# Nanobody variants against a bacterial macro domain

The target is a macro domain-containing protein from Pseudomonadota: MSTPEIIFVFGSNVNGFHAGGAARYALDHYGAIWGAGYGLQGNAYAIPTMDHEMQTLSVDAIADHVAEFISFARERQQMSFLVTAIGCGIAGHDPADIGPLFAGVPENVFLSGKLTAALR

The starting binder is a 114-residue nanobody (VHH): DVQLQESGGGLVQAGGSLRLSCAASGSITDSMTVGWWRQAPGKEREFVARIIALTIIELADSVKGRFTISIDSAENTLALQMNRLKPEDTAVYYCFAVLEELYWGQGTQVTVSS

Predicted starting complex, target first:
Amino acid sequence: MSTPEIIFVFGSNVNGFHAGGAARYALDHYGAIWGAGYGLQGNAYAIPTMDHEMQTLSVDAIADHVAEFISFARERQQMSFLVTAIGCGIAGHDPADIGPLFAGVPENVFLSGKLTAALR
Amino acid sequence: DVQLQESGGGLVQAGGSLRLSCAASGSITDSMTVGWWRQAPGKEREFVARIIALTIIELADSVKGRFTISIDSAENTLALQMNRLKPEDTAVYYCFAVLEELYWGQGTQVTVSS
């Protein structure tokens, strides 16, 4: 009876320069890969929230990447995904704008406290 | 860290009812998701029910209409009321909580005899 393996879902820049915030935490603790800006890496999943010039992506652009993540997660019910408040740290978006992008996620996707609080 | 203690498991006949409880070490707040998973022998774990931000309740299709999930905020407990139990509900039931991390209880056995 072991704790389920968790995939840490974090906001990235498209270059994969995991230098700070949730990206650095993913690098240090969940096997995120320096230079990989998208998708599953180790026990982490990168959702781009900043472009190659470190400029913040729009909420609409992030929504497209979130939809890709949701599709990925739906196909992998054996994995459990813990979603951080992506786009709300360095990228600067309000959690109230990001939280709704995760409406209707499958049962194996769990929103962190910051995103959960933003849904109320 | 959140610590979770489960109780209320046991043996029950098909058609019967059972109530599981999960005591949380701190307050269950509107920044948390709390809920239940279960795992039967030889099967992958299965989502059962969750409460998101104290207000949004989601139940697995297999338990809708039979199970009810609730929070007693005064006692910091999460409950799962299980009615019209079937042999396929036999599993170890785990309470979980999500904040910055995902926390699990040790599990409680529910056995439904035919």
């Amino acid at each position: 009876m072991s704790t389920p393996e968790i995939i840490f879902v974090f906001g990235s820049n498209v270059n994969g320069f995991h230098a700070g915030g949730a990206a650095r935490y993913a690098l240090d603790h969940y096997g995120a890969i320096w230079g990989a800006g998208y998708g599953l890496q180790g026990n982490a999943y990168a959702i781009p929230t900043m472009d190659h010039e470190m400029q913040t992506l729009s909420v609409d652009a992030i929504a497209d990447h979130v939809a890709e993540f949701i599709s990925f997660a739906r196909e992998r019910q054996q994995m459990s995904f813990l979603v951080t408040a992506i786009g709300c740290g360095i990228a600067g978006h309000d959690p109230a704008d990001i939280g709704p992008l995760f409406a209707g996620v499958p049962e194996n996707v769990f929103l962190s406290g910051k995103l959960t609080a933003a849904l109320r | 860290d959140v610590q979770l203690q489960e109780s209320g498991g046991g043996l029950v006949q098909a058609g019967g009812s059972l109530r599981l409880s999960c005591a949380a070490s701190g307050s269950i707040t509107d920044s948390m998701t709390v809920g239940w998973w279960r795992q039967a022998p030889g099967k992958e774990r299965e989502f059962v029910a969750r409460i998101i931000a104290l207000t949004i309740i989601e139940l697995a299709d297999s338990v809708k209409g039979r199970f009810t999930i609730s929070i007693d905020s005064a006692e910091n407990t999460l409950a799962l009321q299980m009615n019209r139990l079937k042999p396929e509900d036999t599993a170890v039931y785990y309470c979980f909580a999500v904040l910055e991390e995902l926390y699990w209880g040790q599990g409680t056995q529910v056995t439904v005899s035919s």

All structures and binding effects here are model predictions, and experiments could show something different. Residues are numbered sequentially along each chain, not by an antibody scheme.

## The site

The nanobody sits on a group of target strands bearing Ile6, Leu82 and Phe110, and on a nearby helix running from Gly113 toward Arg120. Binder Trp37, Phe96 and Val98 gather around Phe110, while CDR1 and CDR3 meet the helix. The framework also reaches the target's N-terminus.

Each variant is compared with the template, the best design up to that point, which at first is the starting nanobody.

## CDR1 and the middle of CDR3

S31I replaces a small polar CDR1 residue that rests against target Gly113. For this binder, the change is predicted to hinder binding. No reliable pose emerges, so the new contacts are unknown. Glycine has no side chain and lets a partner come close to the helix backbone, which may leave little room for a branched isoleucine.

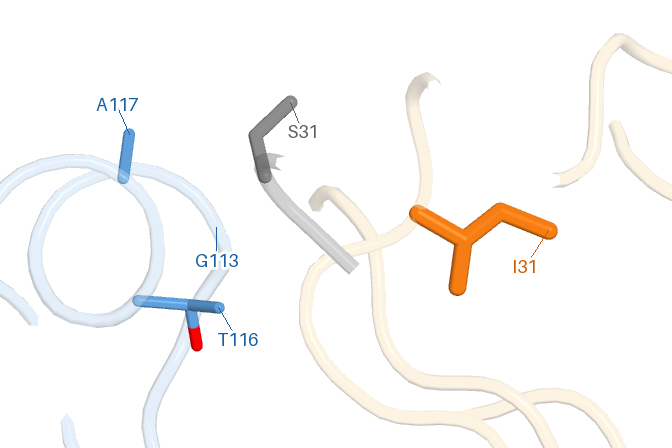
S31I overlaid on the template's pose near target Gly113, Thr116 and Ala117, with the old side chain gray, the new one orange and target residues blue. Only one of the repeated predictions is pictured each time, with dashes for its possible hydrogen bonds; the discussion ignores those that don't recur across predictions.

D30Y+E100P changes two acidic residues. Binder Asp30 forms a salt bridge with target Arg120, while Glu100 in CDR3 only grazes target Leu82. Computationally, this variant compares unfavorably with the template. Its placement is uncertain. Tyrosine cannot keep the salt bridge and proline restricts the loop's backbone, so either change could be responsible.

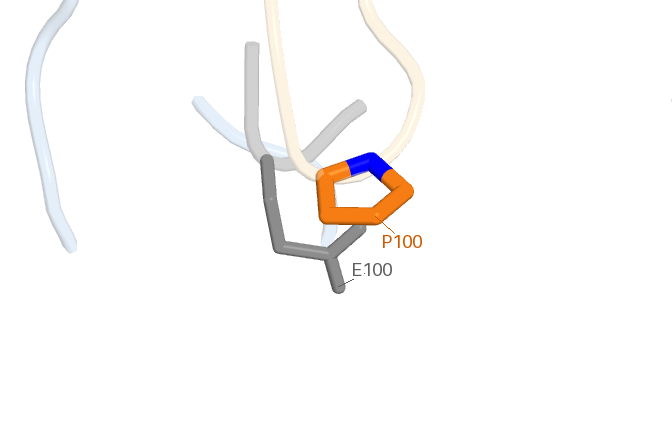
E100P overlaid on the template's pose, with no target residue near enough to draw.

S31W puts the largest side chain where serine meets target Gly113. Against this target, it makes for a worse predicted binder. The model finds no dependable arrangement, and crowding against the helix is again a plausible cause.

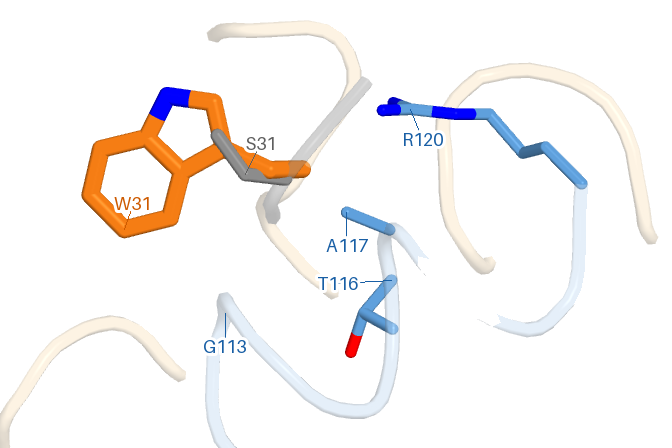
S31W with target Gly113, Thr116, Ala117 and Arg120.

E100V changes binder Glu100 alone, which has only that faint contact with target Leu82. Predicted binding worsens, and the complex has no well-defined pose. So slight a contact does not explain the loss. The glutamate may matter more for the shape or solvation of CDR3.

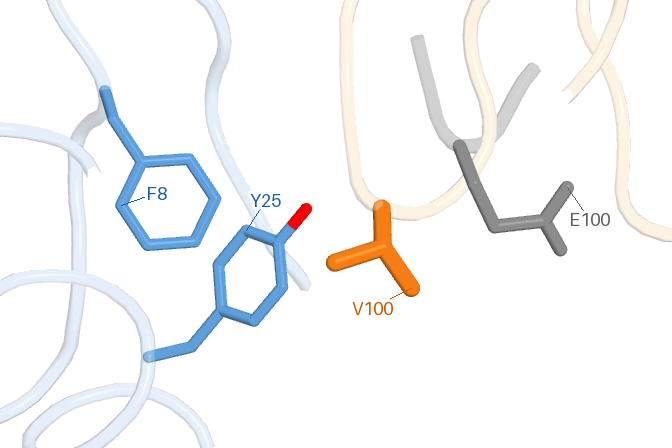
E100V with target Phe8 and Tyr25.

S31F+E101D places an aromatic ring at the Gly113 contact and shortens binder Glu101, which also just brushes target Leu82. Bearing these changes, the binder is expected to bind less strongly. It cannot be placed with confidence. The result fits the other large residues at position 31, although the effect of Asp101 cannot be separated out.

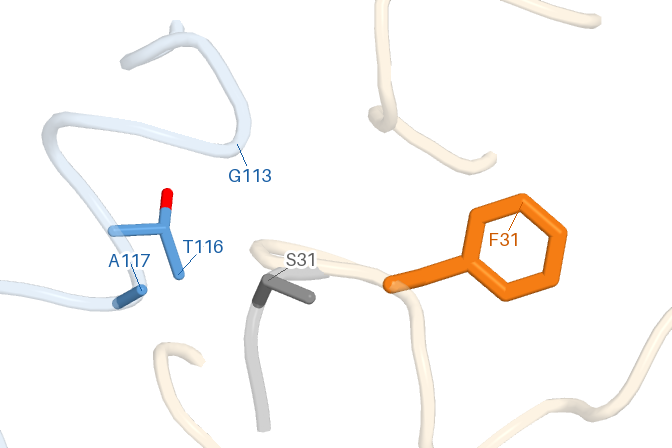
S31F overlaid on the template's pose near target Gly113, Thr116 and Ala117.

## CDR2 and the strand-facing side of CDR3

I52Y+L102I alters both loops. Binder Ile52 in CDR2 hardly reaches target Thr116, and Leu102 in CDR3 lies against target Ile6. In this variant, the modelled hold on the target is much stronger, and it becomes the template.

Tyr52 now contacts target Leu111 and Thr116, while Ile102 sits against Leu82 and Phe110. Elsewhere, binder Trp37 gains target Glu107, and binder Trp104 leaves target Thr3 and Pro4. The tyrosine may fill a gap between strand and helix, and the isoleucine may complete the hydrophobic cluster around Phe110. This variant cannot apportion the credit.

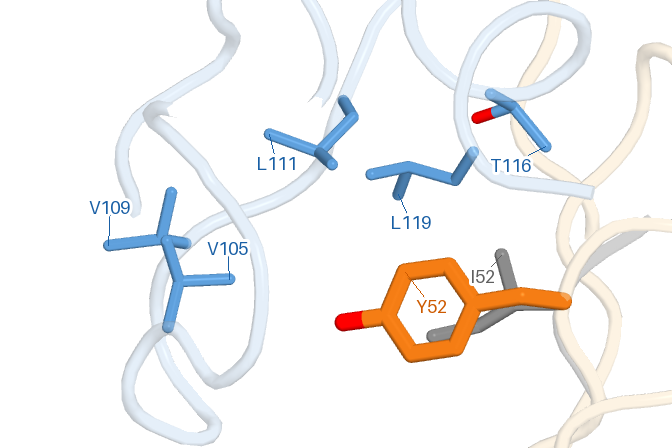
I52Y with target Val105, Val109, Leu111, Thr116 and Leu119.

L54R introduces a positive charge at a CDR2 position with no steady target contact. The change is predicted to hinder binding severely, and no trustworthy pose remains. The contacts offer no explanation, though leucine may help CDR2 keep its shape.

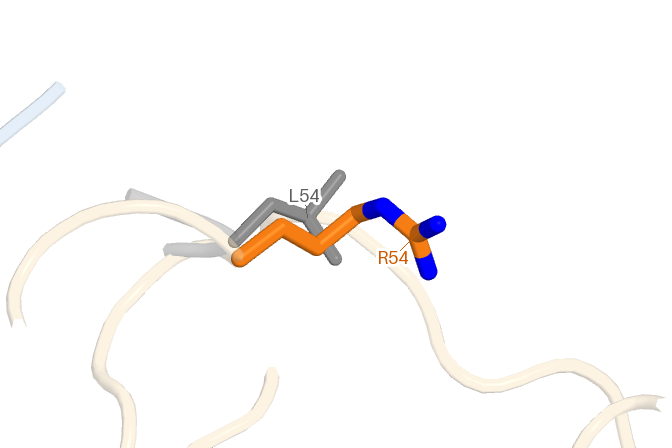
L54R, with no target residue near enough to draw.

E101R reverses the charge of the CDR3 residue that brushes target Leu82. Computationally, the variant compares favorably with the template and replaces it. Arg101 still only skims Leu82, but binder Arg45 gains a hydrogen bond to the backbone of target Met79. The benefit therefore seems indirect, perhaps a small shift in seating or a better charge match to a target that is acidic overall.

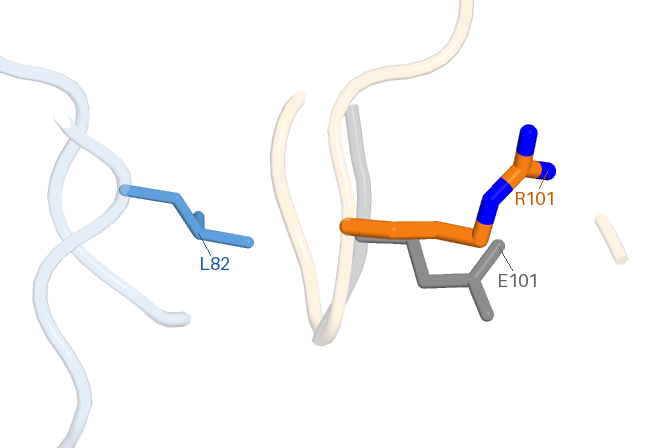
E101R with target Leu82.

L99Q+I102H makes two hydrophobic CDR3 residues polar. Binder Leu99 shares a backbone-to-backbone hydrogen bond with target Gly113, and Ile102 rests on target Phe110. The pair makes for a far worse predicted binder, with no reliable pose. Histidine may suit the Phe110 cluster poorly. Glutamine could still form the backbone bond, so any harm from it would probably come through loop shape or packing.

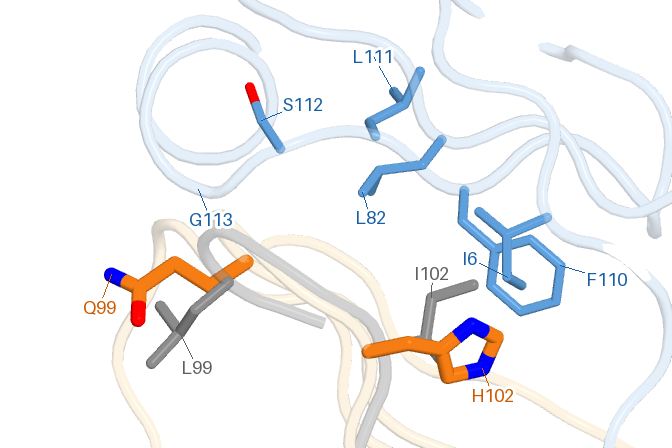
L99Q+I102H overlaid on the template's pose near target Ile6, Leu82, Phe110, Leu111, Ser112 and Gly113.

## The loops along the helix

S31L exchanges the serine at target Gly113 for leucine. Predicted binding worsens sharply. Leu31 makes no steady contact, and neighboring binder Met32 takes over against Gly113 and Ala117. Binder Thr33 trades its hydrogen bond to target Thr116 for one to the backbone of target Leu111. CDR1 appears to rearrange instead of accommodating the leucine, and its new contacts do not compensate.

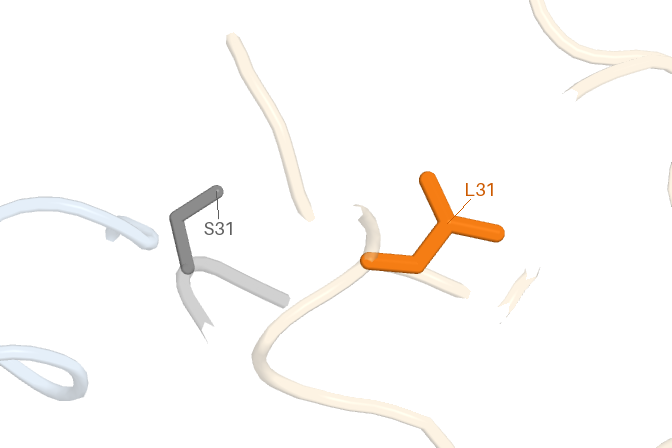
S31L with the template overlaid on the variant's pose, and no target residue near enough to draw.

S31D+Y52I puts a short acidic residue at the Gly113 contact and restores isoleucine in place of binder Tyr52, which in the current template lies against target Leu119. Bearing both changes, the binder is expected to bind more strongly, and this variant becomes the template.

Asp31 contacts both Gly113 and Ala117, while Ile52 only grazes target Thr116 and Leu119. Hydrogen bonds from binder Thr33 to target Thr116 and from binder Arg50 to the backbone of target Glu107 disappear, as does the contact of binder Trp37 with target Asn108. A compact polar side chain may fit the helix well enough to outweigh these losses, but neither change is isolated. The result does show that a favorable prediction does not require Tyr52.

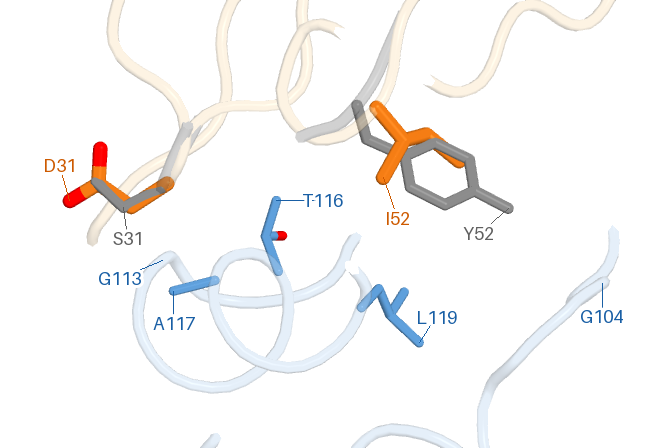
S31D+Y52I with target Gly104, Gly113, Thr116, Ala117 and Leu119.

A53V+F96S enlarges binder Ala53, which lies against target Arg120, and removes the ring of binder Phe96 from target Phe110. In this variant, the computed hold on the target is much weaker. The pose is unresolved. Serine gives up aromatic packing in the central cluster, and valine may crowd the end of the helix, so both are suspects.

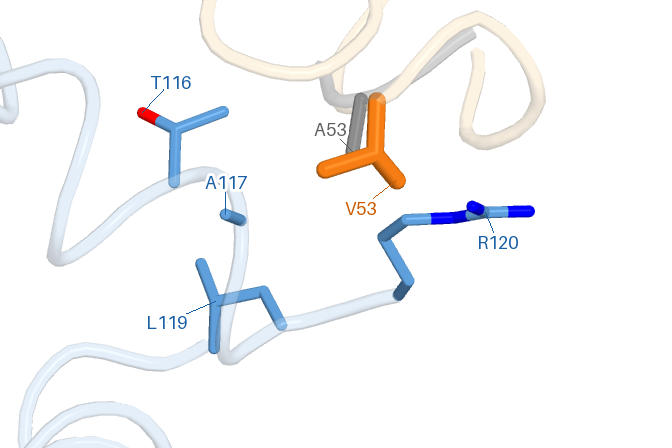
A53V overlaid on the template's pose near target Thr116, Ala117, Leu119 and Arg120.

A53P changes only the alanine against target Arg120. It is predicted to hinder binding greatly. Pro53 contacts target Thr116 instead, and binder Arg45 gains a hydrogen bond to the backbone of target Gln77, but the backbone bond between binder Leu99 and target Gly113 is lost. The bulkier, rigid residue probably shifts how the nanobody sits, with consequences as far away as CDR3.

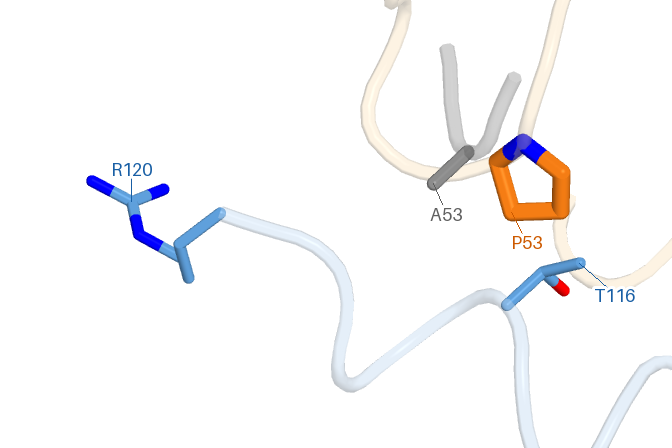
A53P with target Thr116 and Arg120.

D31F+A53D replaces binder Asp31, against target Gly113 and Ala117, together with Ala53, against target Arg120. Computationally, the variant falls far behind the template. No convincing pose appears. An aspartate might be expected to pair with Arg120, but any such benefit is either absent or overwhelmed. Both changes add bulk beside the helix.

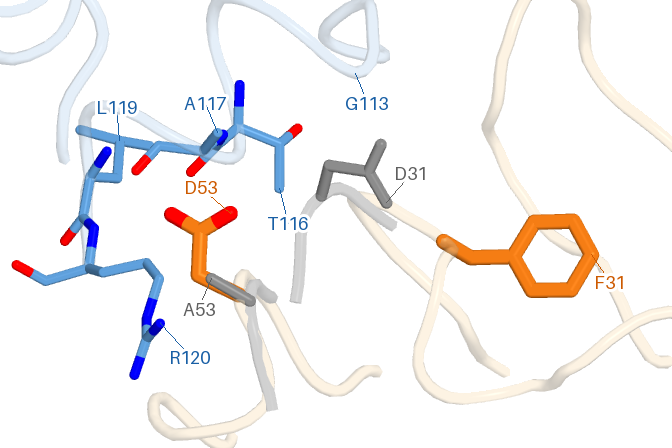
D31F+A53D overlaid on the template's pose near target Gly113, Thr116, Ala117, Leu119 and Arg120.

L99S+R101W changes the leucine whose backbone bonds to target Gly113 and the arginine that skims target Leu82. Together they make for a much poorer predicted binder. Ser99 has no steady contact, and Trp101 reaches target Tyr30, outside the original site. CDR3 seems to move, and the new aromatic contact apparently does not offset the lost backbone bond.

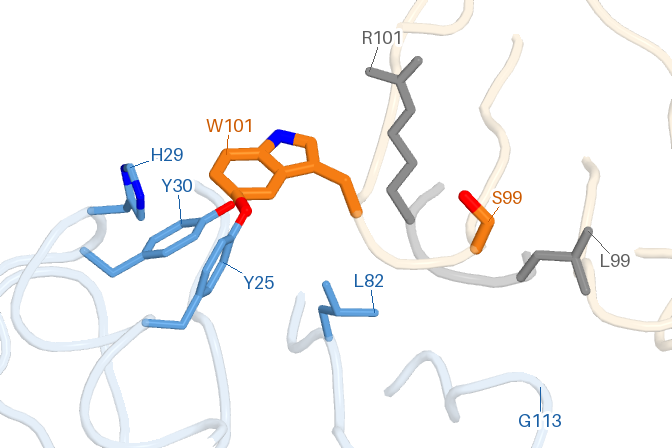
L99S+R101W with target Tyr25, His29, Tyr30, Leu82 and Gly113.

D31Y replaces only the aspartate against target Gly113 and Ala117. Predicted binding drops steeply, and the model cannot settle on a pose. Tyrosine's hydroxyl does not appear to make up for its size, in keeping with the other bulky residues at this position.

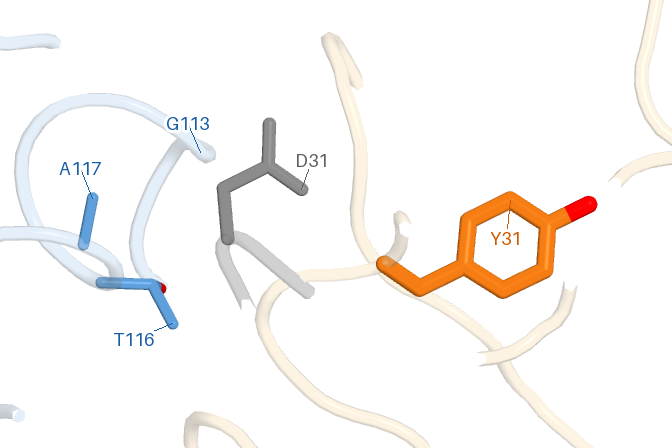
D31Y overlaid on the template's pose near target Gly113, Thr116 and Ala117.

## The resulting complex

The best design comes from the S31D+Y52I variant and differs from the start by S31D+E101R+L102I: DVQLQESGGGLVQAGGSLRLSCAASGSITDDMTVGWWRQAPGKEREFVARIIALTIIELADSVKGRFTISIDSAENTLALQMNRLKPEDTAVYYCFAVLERIYWGQGTQVTVSS

Its interface is modelled with confidence, and its predicted binding is far better than that of the starting nanobody.

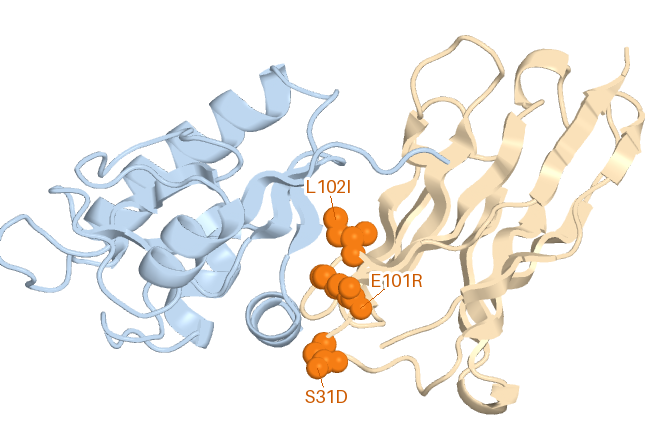
The whole final complex, with the target pale blue, the binder pale orange and side chains that differ from the start shown as orange spheres.

## What this target wants

The predictions favor a hydrophobic cluster around target Phe110, supplied by binder Trp37, Phe96, Val98 and Ile102. Paired changes that make position 96 or 102 polar fare badly. Around this cluster, binder Arg45 hydrogen-bonds to target Met79 and Ser80, and binder Arg50 to the backbone of target Val105 and Val109. Binder Phe47 contacts target Glu107, while Tyr94 and Trp104 meet target Met1. These surrounding residues are never varied, so their importance is inferred from structure alone.

Along the helix, the predictions favor compact side chains: a small polar residue at binder position 31, aspartate in the best design, and alanine at 53. They also favor designs that keep the salt bridge from binder Asp30 to target Arg120 and the backbone bond from binder Leu99 to target Gly113. At position 101, arginine is preferred to glutamate.

The changes to avoid, by these predictions, are bulky or hydrophobic residues at 31, proline at 53 and probably other larger residues there, arginine at 54 and valine at 100. The last two positions make little or no contact with the target, yet neither is free to vary.